# Designing a minibinder against a Bacteroidaceae plasmid stabilization protein

Target sequence: MEVIWTQEAERQLLVLAEYYRQSAGSVTASGIIQRILDAVACLADSPHVGQYLVRRGQAYRAVMVPAYGRVIYRIVGNKVVIVAVWDCRRDSSDSFKGA

Starting binder: SSSSSSKIKKMSLALYLLFNILDETDEGMSEEEIEKKTEEVIDEFLKEFPDKEVSLKNLKRAYSIMKEVAERLDHKIYKVILKVLKKYMEKLSQ

In silico complex, binder last:
Amino acid sequence: MEVIWTQEAERQLLVLAEYYRQSAGSVTASGIIQRILDAVACLADSPHVGQYLVRRGQAYRAVMVPAYGRVIYRIVGNKVVIVAVWDCRRDSSDSFKGA
Amino acid sequence: SSSSSSKIKKMSLALYLLFNILDETDEGMSEEEIEKKTEEVIDEFLKEFPDKEVSLKNLKRAYSIMKEVAERLDHKIYKVILKVLKKYMEKLSQ
């Protein structure tokens, strides 16, 4: 399947990358972002592995990237649409409030 | 290393600029040096996307994202990056 990033998801990934660059340095930040990108790439082959979620009548899925966060996505036809990248410390109720 | 840079480049000009400009620049660089480096990084990114319409879309998207992030950081380097991105967008919009 094709993987598509929304502009908001890309912005959230950039914010996360800058956070790690400032706190842990560019090499570490690049490695963390690469792990997130690898997890997203796996969704092209296995799009249904994410936890099924419903918010305001719309279906989403979420995969954890351990220690770093969650990737929130939708399946639309032959596309996996990445809609958000959230901090791992965000709980379930907070996750739905921002979606 | 090179595989990480390659994947970021394919996905996001904004991230590519982040890791190629902010990693290699420090507080001692002039605006002209930062501008030249930014132009080199954008040129290298756009080489992979020779279609003018795709290039313009990538530039507009990076500008929008970087502008939102830069409003919170107030860093000289972000101002220079945004200026160069806008210059490229204007050139390709003709």
């Amino acid at each position: 399947m094709e993987v598509i990033w929304t502009q908001e998801a890309e912005r959230q990934l950039l914010v996360l990358a800058e956070y790690y660059r400032q706190s842990a340095g560019s090499v570490t930040a690049s490695g963390i972002i690469q792990r997130i990108l690898d997890a997203v790439a796996c969704l092209a082959d296995s799009p249904h592995v994410g936890q099924y979620l419903v918010r305001r009548g719309q279906a989403y899925r979420a995969v954890m990237v351990p220690a770093y966060g969650r990737v929130i996505y939708r399946i639309v036809g032959n596309k996996v649409v990445i809609v958000a990248v959230w901090d791992c410390r965000r709980d379930s109720s907070d996750s739905f409030k921002g979606a | 290393s090179s595989s990480s840079s390659s994947k970021i480049k394919k996905m996001s000009l904004a991230l590519y600029l982040l890791f190629n400009i902010l990693d290699e620049t420090d507080e001692g660089m002039s605006e002209e040096e930062i501008e030249k480096k930014t132009e080199e990084v954008i040129d290298e990114f756009l080489k992979e996307f020779p279609d003018k319409e795709v290039s313009l879309k990538n530039l507009k998207r990076a500008y929008s994202i970087m502008k939102e992030v830069a409003e919170r950081l107030d860093h000289k380097i972000y101002k220079v990056i945004l200026k160069v991105l806008k210059k490229y967008m204007e050139k390709l919009s003709q």

All structures and binding outcomes described here were predicted by computation, and none was measured in an experiment.

## Around target Trp5, Glu10 and Arg11

The first variant combined Ser4→Ala and Glu68→Asp in the binder, and predicted affinity increased. Position 4 gave up a hydrogen bond to target Gln34. The shorter Asp68 still touched target Arg11, losing the salt bridge but also a close approach to target Glu8. Relief of that repulsion may have helped, although neither edit was tested alone. This variant became the baseline.

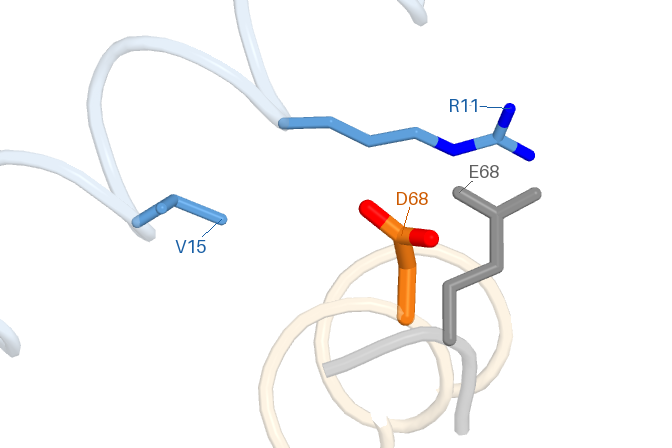
Glu68→Asp beside target Arg11 and Val15, with the old side chain gray, the new one orange and target residues blue. The close-ups each come from a single predicted structure, whose polar contacts are dashed; some don't hold up in repeat predictions, and the text doesn't count them.

With Met11→Phe and Leu15→Gln, predicted affinity fell sharply. Phe11 kept methionine's contact with target Leu37, while Gln15, in helix 2, kept target Trp5 but lost Glu10, and the binder shifted. A polar amide probably suited this largely nonpolar patch poorly. Both edits were dropped.

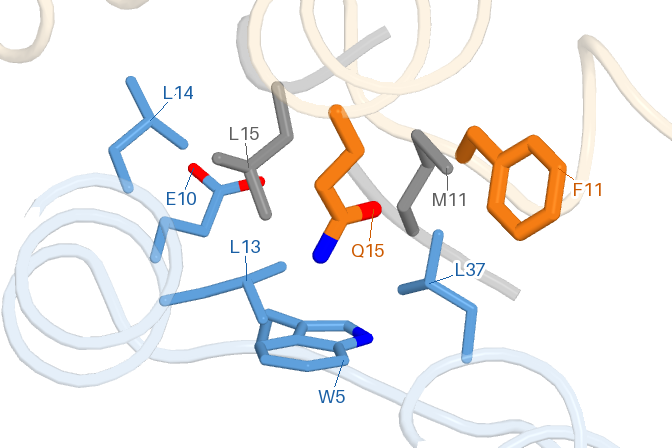
Leu15→Gln and Met11→Phe near target Trp5, Glu10 and Leu37.

Glu27→Arg, Arg61→Gly and Asp68→Gln were together strongly disfavored by the calculation. In the baseline, Glu27 had no stable target contact, whereas Arg61, in helix 4, hydrogen-bonded to the backbone of target Trp5 and formed a salt bridge with target Glu10. Glycine can replace neither side-chain interaction, a plausible cause, but the variant could not be placed reliably on the target.

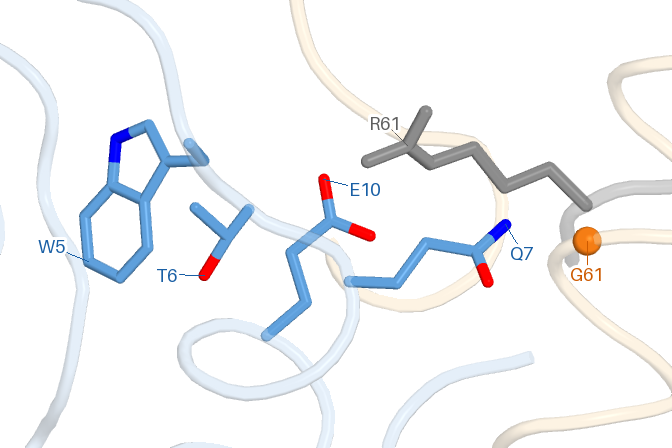
Arg61→Gly beside target Trp5, Thr6, Gln7 and Glu10.

Glu32→Lys with Ile65→Leu left predicted affinity about the same. Position 32 made no lasting target contact in either form. Leu65 retained target Glu10 and Arg11 but lost Leu14, suggesting some tolerance for a similarly sized aliphatic residue. The baseline was kept.

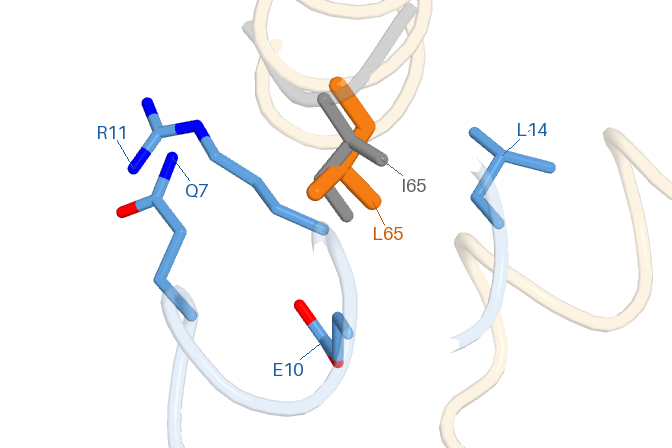
Ile65→Leu among target Gln7, Glu10, Arg11 and Leu14.

## Along the target helix near Leu14 and Glu18

The variant carrying Leu15→Asn and Ile77→Trp underperformed badly in silico. Asn15 touched target Leu13 instead of Trp5 and Glu10, Trp77 found no steady partner, and the binder moved. A polar residue at position 15 was again the likelier liability.

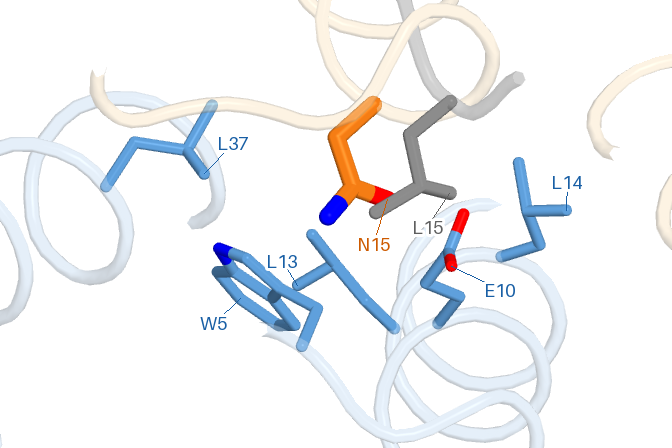
Leu15→Asn near target Trp5, Glu10 and Leu13.

Leu18→Tyr, Arg72→Glu and Leu73→Phe were jointly predicted to improve binding. Tyr18 kept leucine's contact with target Leu14 and reached target Ala17, hydrogen-bonding to its backbone. Phe73 spread from target Glu18 onto Val15 and Tyr19, while Glu72 largely withdrew from target Val15. The binder repositioned, and its Asp23 gained a hydrogen bond to target Ser30. Broader coverage by the two rings probably contributed, and all three edits entered the baseline.

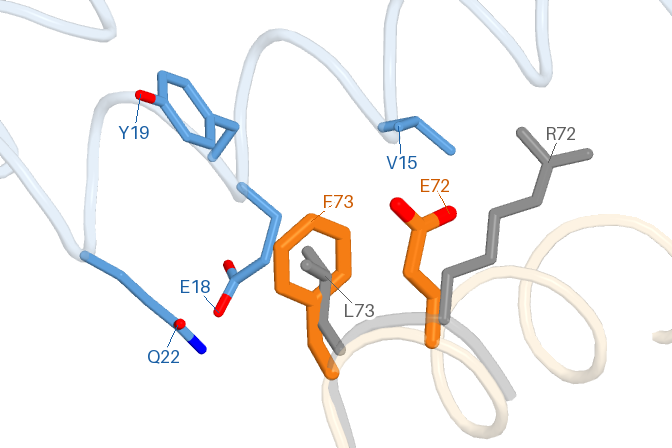
Leu73→Phe and Arg72→Glu beside target Val15, Glu18, Tyr19 and Gln22.

Predicted affinity decreased with Leu22→Trp and Ile65→Tyr. Trp22 rested against target Arg21, and Tyr65 hydrogen-bonded to target Glu10 and the Gln7 backbone. However, position 65 lost target Leu14, and binder Arg61 lost its salt bridge and its bond to target Trp5. The tyrosine may have disrupted better interactions than it supplied.

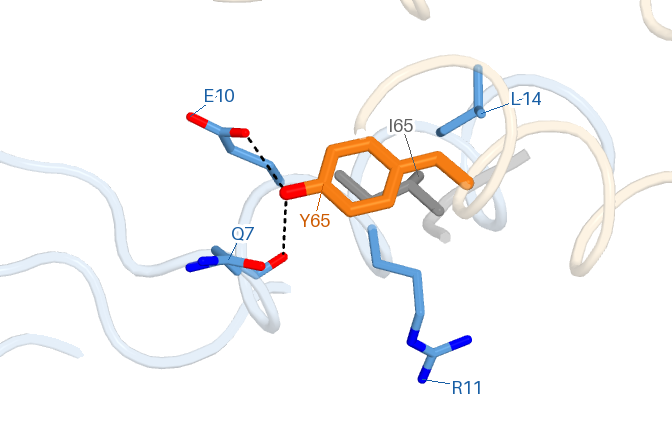
Ile65→Tyr among target Gln7, Glu10, Arg11 and Leu14.

Ala4→Ser and Leu15→Ile made no appreciable difference in silico, and the baseline stood. Ser4 lost only a marginal contact with target Gln34. Ile15 lay against target Leu13 and Leu14 just as leucine had, suggesting that nonpolar character mattered more here than branching.

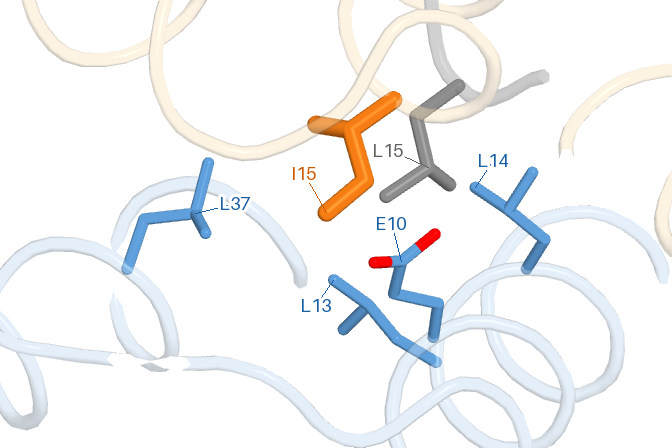
Leu15→Ile beside target Leu13 and Leu14.

Pairing Ala14→Leu with Tyr18→Gln was predicted to impair binding severely. The new leucine made fuller contact with target Glu10 and Leu14, but Gln18 lost both the packing and the hydrogen bond at target Ala17. Binder Leu15 also lost target Leu14, so removal of the ring, crowding by the leucine, or both could have been responsible.

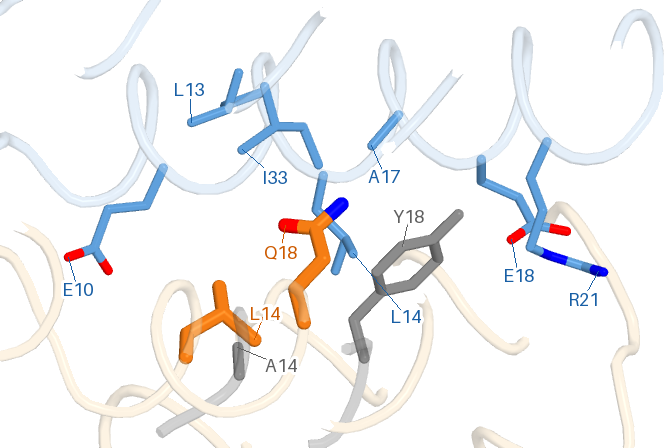
Tyr18→Gln and Ala14→Leu near target Glu10, Leu14 and Ala17.

## Between target Arg21 and Ile33

Predicted affinity rose with Leu22→Met and Asp23→Leu. Met22, like its predecessor, only grazed the target. Leu23 exchanged the hydrogen bond to target Ser30 for packing against target Arg21, Ser26 and Ser30, and Tyr18 took over from binder Phe19 against target Ile33. Even polar residues present carbon atoms for packing, which may explain why leucine suited this site. Both edits were carried into the baseline.

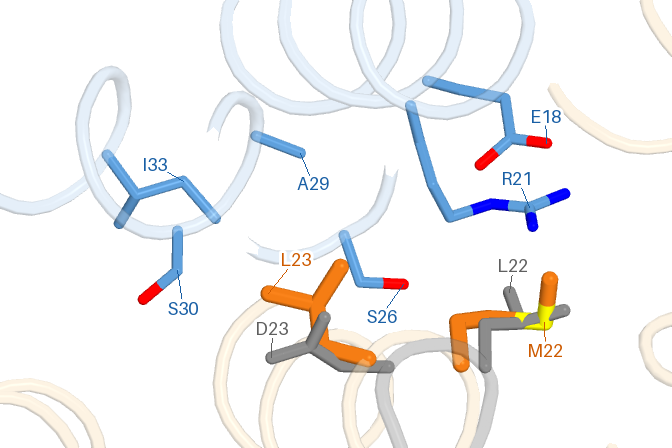
Asp23→Leu and Leu22→Met near target Arg21, Ser26 and Ser30.

The reversions Tyr18→Leu and Leu23→Asp were disfavored by the calculation. In the baseline, Tyr18 touched target Leu14, Ala17, Glu18 and Ile33, with its hydrogen bonds now directed to Glu18. Leucine kept only target Leu14, and Asp23 merely brushed target Ser26. Both edits thus removed packing, and they probably shared the cost.

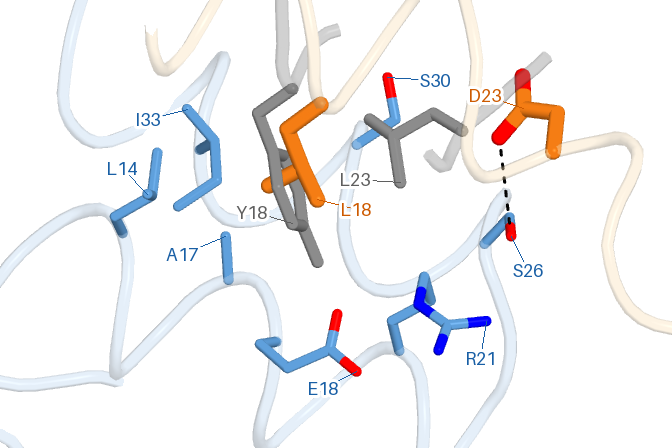
Tyr18→Leu and Leu23→Asp near target Leu14, Glu18, Ser26 and Ile33.

Ile8→Leu, Phe19→Arg and Ile65→Tyr brought a large decrease in predicted affinity. Leu8 added target Ile33 to its contact with Leu37, and Arg19 remained peripheral, as phenylalanine had been. Tyr65 lost target Arg11 and Leu14, while binder Arg61 and Ser64 lost their hydrogen bonds to the target. This repeated disturbance of Arg61 suggested that tyrosine was too bulky for position 65, although the new charge at 19 may also have hurt.

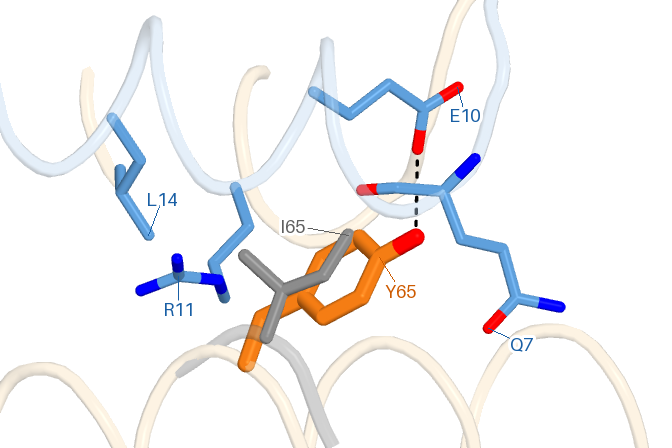
Ile65→Tyr beside target Gln7, Glu10, Arg11 and Leu14.

When Tyr18→Asn, Phe73→Gln and Tyr78→Lys were combined, predicted affinity fell steeply. Asn18 retained only target Leu14, Gln73 scarcely reached the surface, and the binder shifted. Lys78 replaced a hydrogen bond to target Glu18 with a salt bridge but lay near the positive charge of target Arg21. The ion pair apparently could not compensate for the lost aromatic packing.

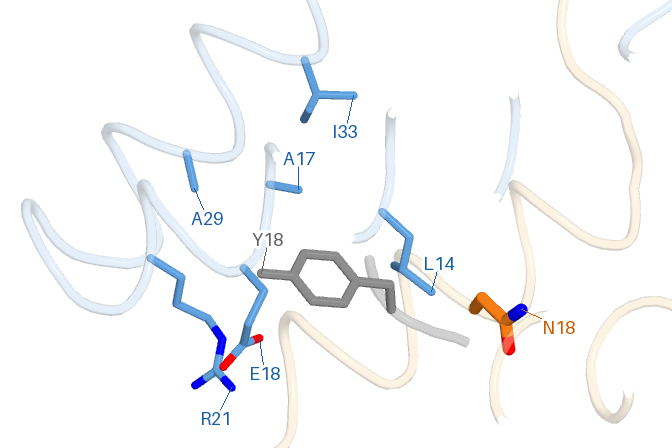
Tyr18→Asn near target Leu14, Ala17, Glu18 and Ile33.

Ala4→Ser with Leu23→Asp underperformed the baseline in silico. Ser4 lost target Gln34, and Asp23 kept only faint contacts with target Ser26 and Ser30. Because Ser4 had been tolerated alongside Ile15, losing the Leu23 packing was the more probable cause.

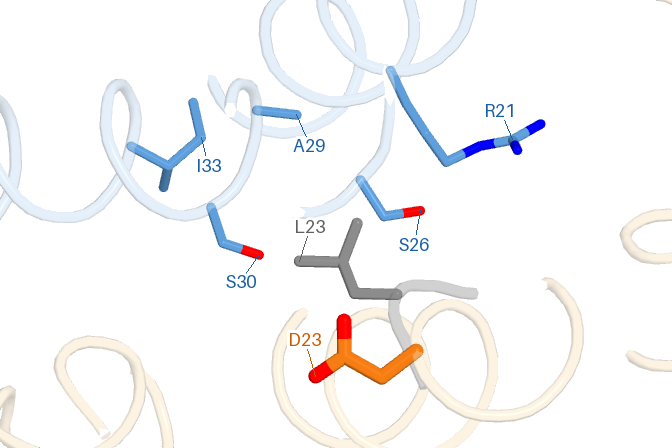
Leu23→Asp beside target Arg21, Ser26 and Ser30.

The combination of Tyr18→Gln, Phe19→Met and Phe73→Gln was heavily disfavored by the calculation. Met19 settled against target Ser30 and Ile33, but Gln18 lost target Glu18 and Ile33. Gln73 gained a hydrogen bond to target Gln22 while losing Val15 and Tyr19. Amides again seemed poor substitutes for the rings.

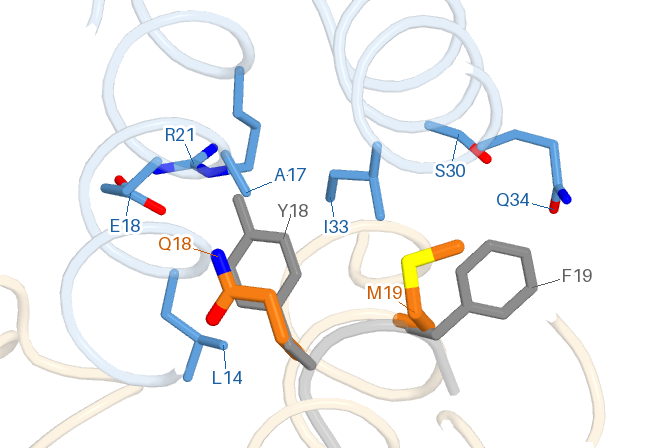
Tyr18→Gln and Phe19→Met near target Glu18, Ser30 and Ile33.

## Binder helix 2 and the preceding loop

Ser12→Glu and Leu15→Gly were predicted to impair binding. Glu12 lost serine's hydrogen bond to target Glu10. Gly15 bonded to that residue through its backbone but had no side chain to cover target Leu13 and Leu14. The lost packing, perhaps with glycine's low helix propensity, offered a likely explanation.

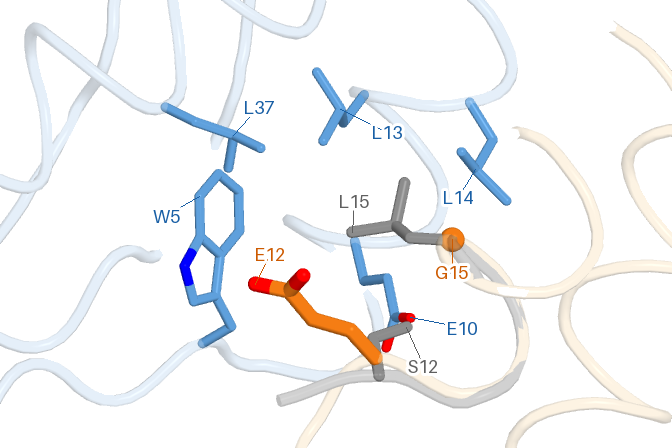
Leu15→Gly and Ser12→Glu near target Glu10, Leu13 and Leu14.

With Ala4→Glu, Ala14→Leu and Phe19→Pro, predicted affinity decreased. Glu4 lost target Gln34, while the new leucine and proline touched target Leu14 and Ile33, respectively. Binder Ile8, Met11 and Leu15 lost their respective contacts with target Leu37, Trp5 and Leu14. Proline may have strained helix 2, or the larger residue at 14 may have displaced its neighbors.

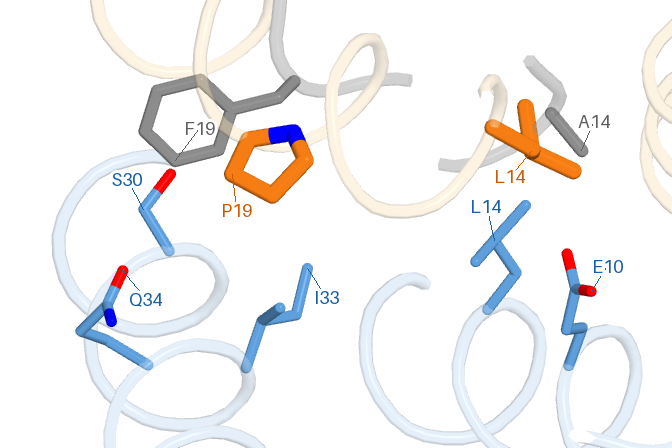
Phe19→Pro and Ala14→Leu near target Leu14, Ser30 and Ile33.

## The whole interface

The best design carried Ser4→Ala, Leu18→Tyr, Leu22→Met, Asp23→Leu, Glu68→Asp, Arg72→Glu and Leu73→Phe. It far outperformed the starting binder in silico, with a confidently modelled interface.

Final binder: SSSASSKIKKMSLALYLYFNIMLETDEGMSEEEIEKKTEEVIDEFLKEFPDKEVSLKNLKRAYSIMKDVAEEFDHKIYKVILKVLKKYMEKLSQ

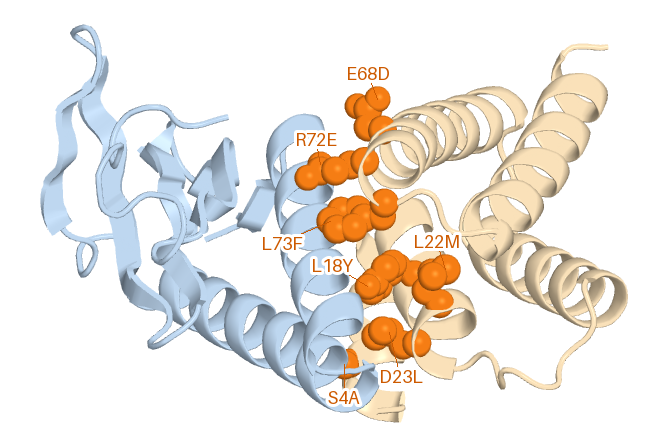
The final complex, with the target pale blue, the binder pale orange and side chains that differ from the start as orange spheres.

The predictions favored broad packing along the target helix bearing Leu14 and Glu18. Aromatic binder residues supplied much of it, with Tyr18 reaching from target Leu14 to Ile33 and Phe73 covering target Val15, Glu18, Tyr19 and Gln22. Aliphatic residues suited three other binder positions: leucine or isoleucine at 15 and 65, and leucine at 23. Around these, the best design kept polar links from binder Arg61 to target Glu10 and the nearby backbone, from Ser12 to target Glu10, and from Tyr78 to target Glu18.

Because the edits came in groups, these individual preferences remained inferences. Within that limit, the predictions favored avoiding amides or glycine at binder position 15, smaller residues in place of the rings at 18 and 73, aspartate at 23, glycine at 61 and tyrosine at 65, even where the replacement offered a new hydrogen bond.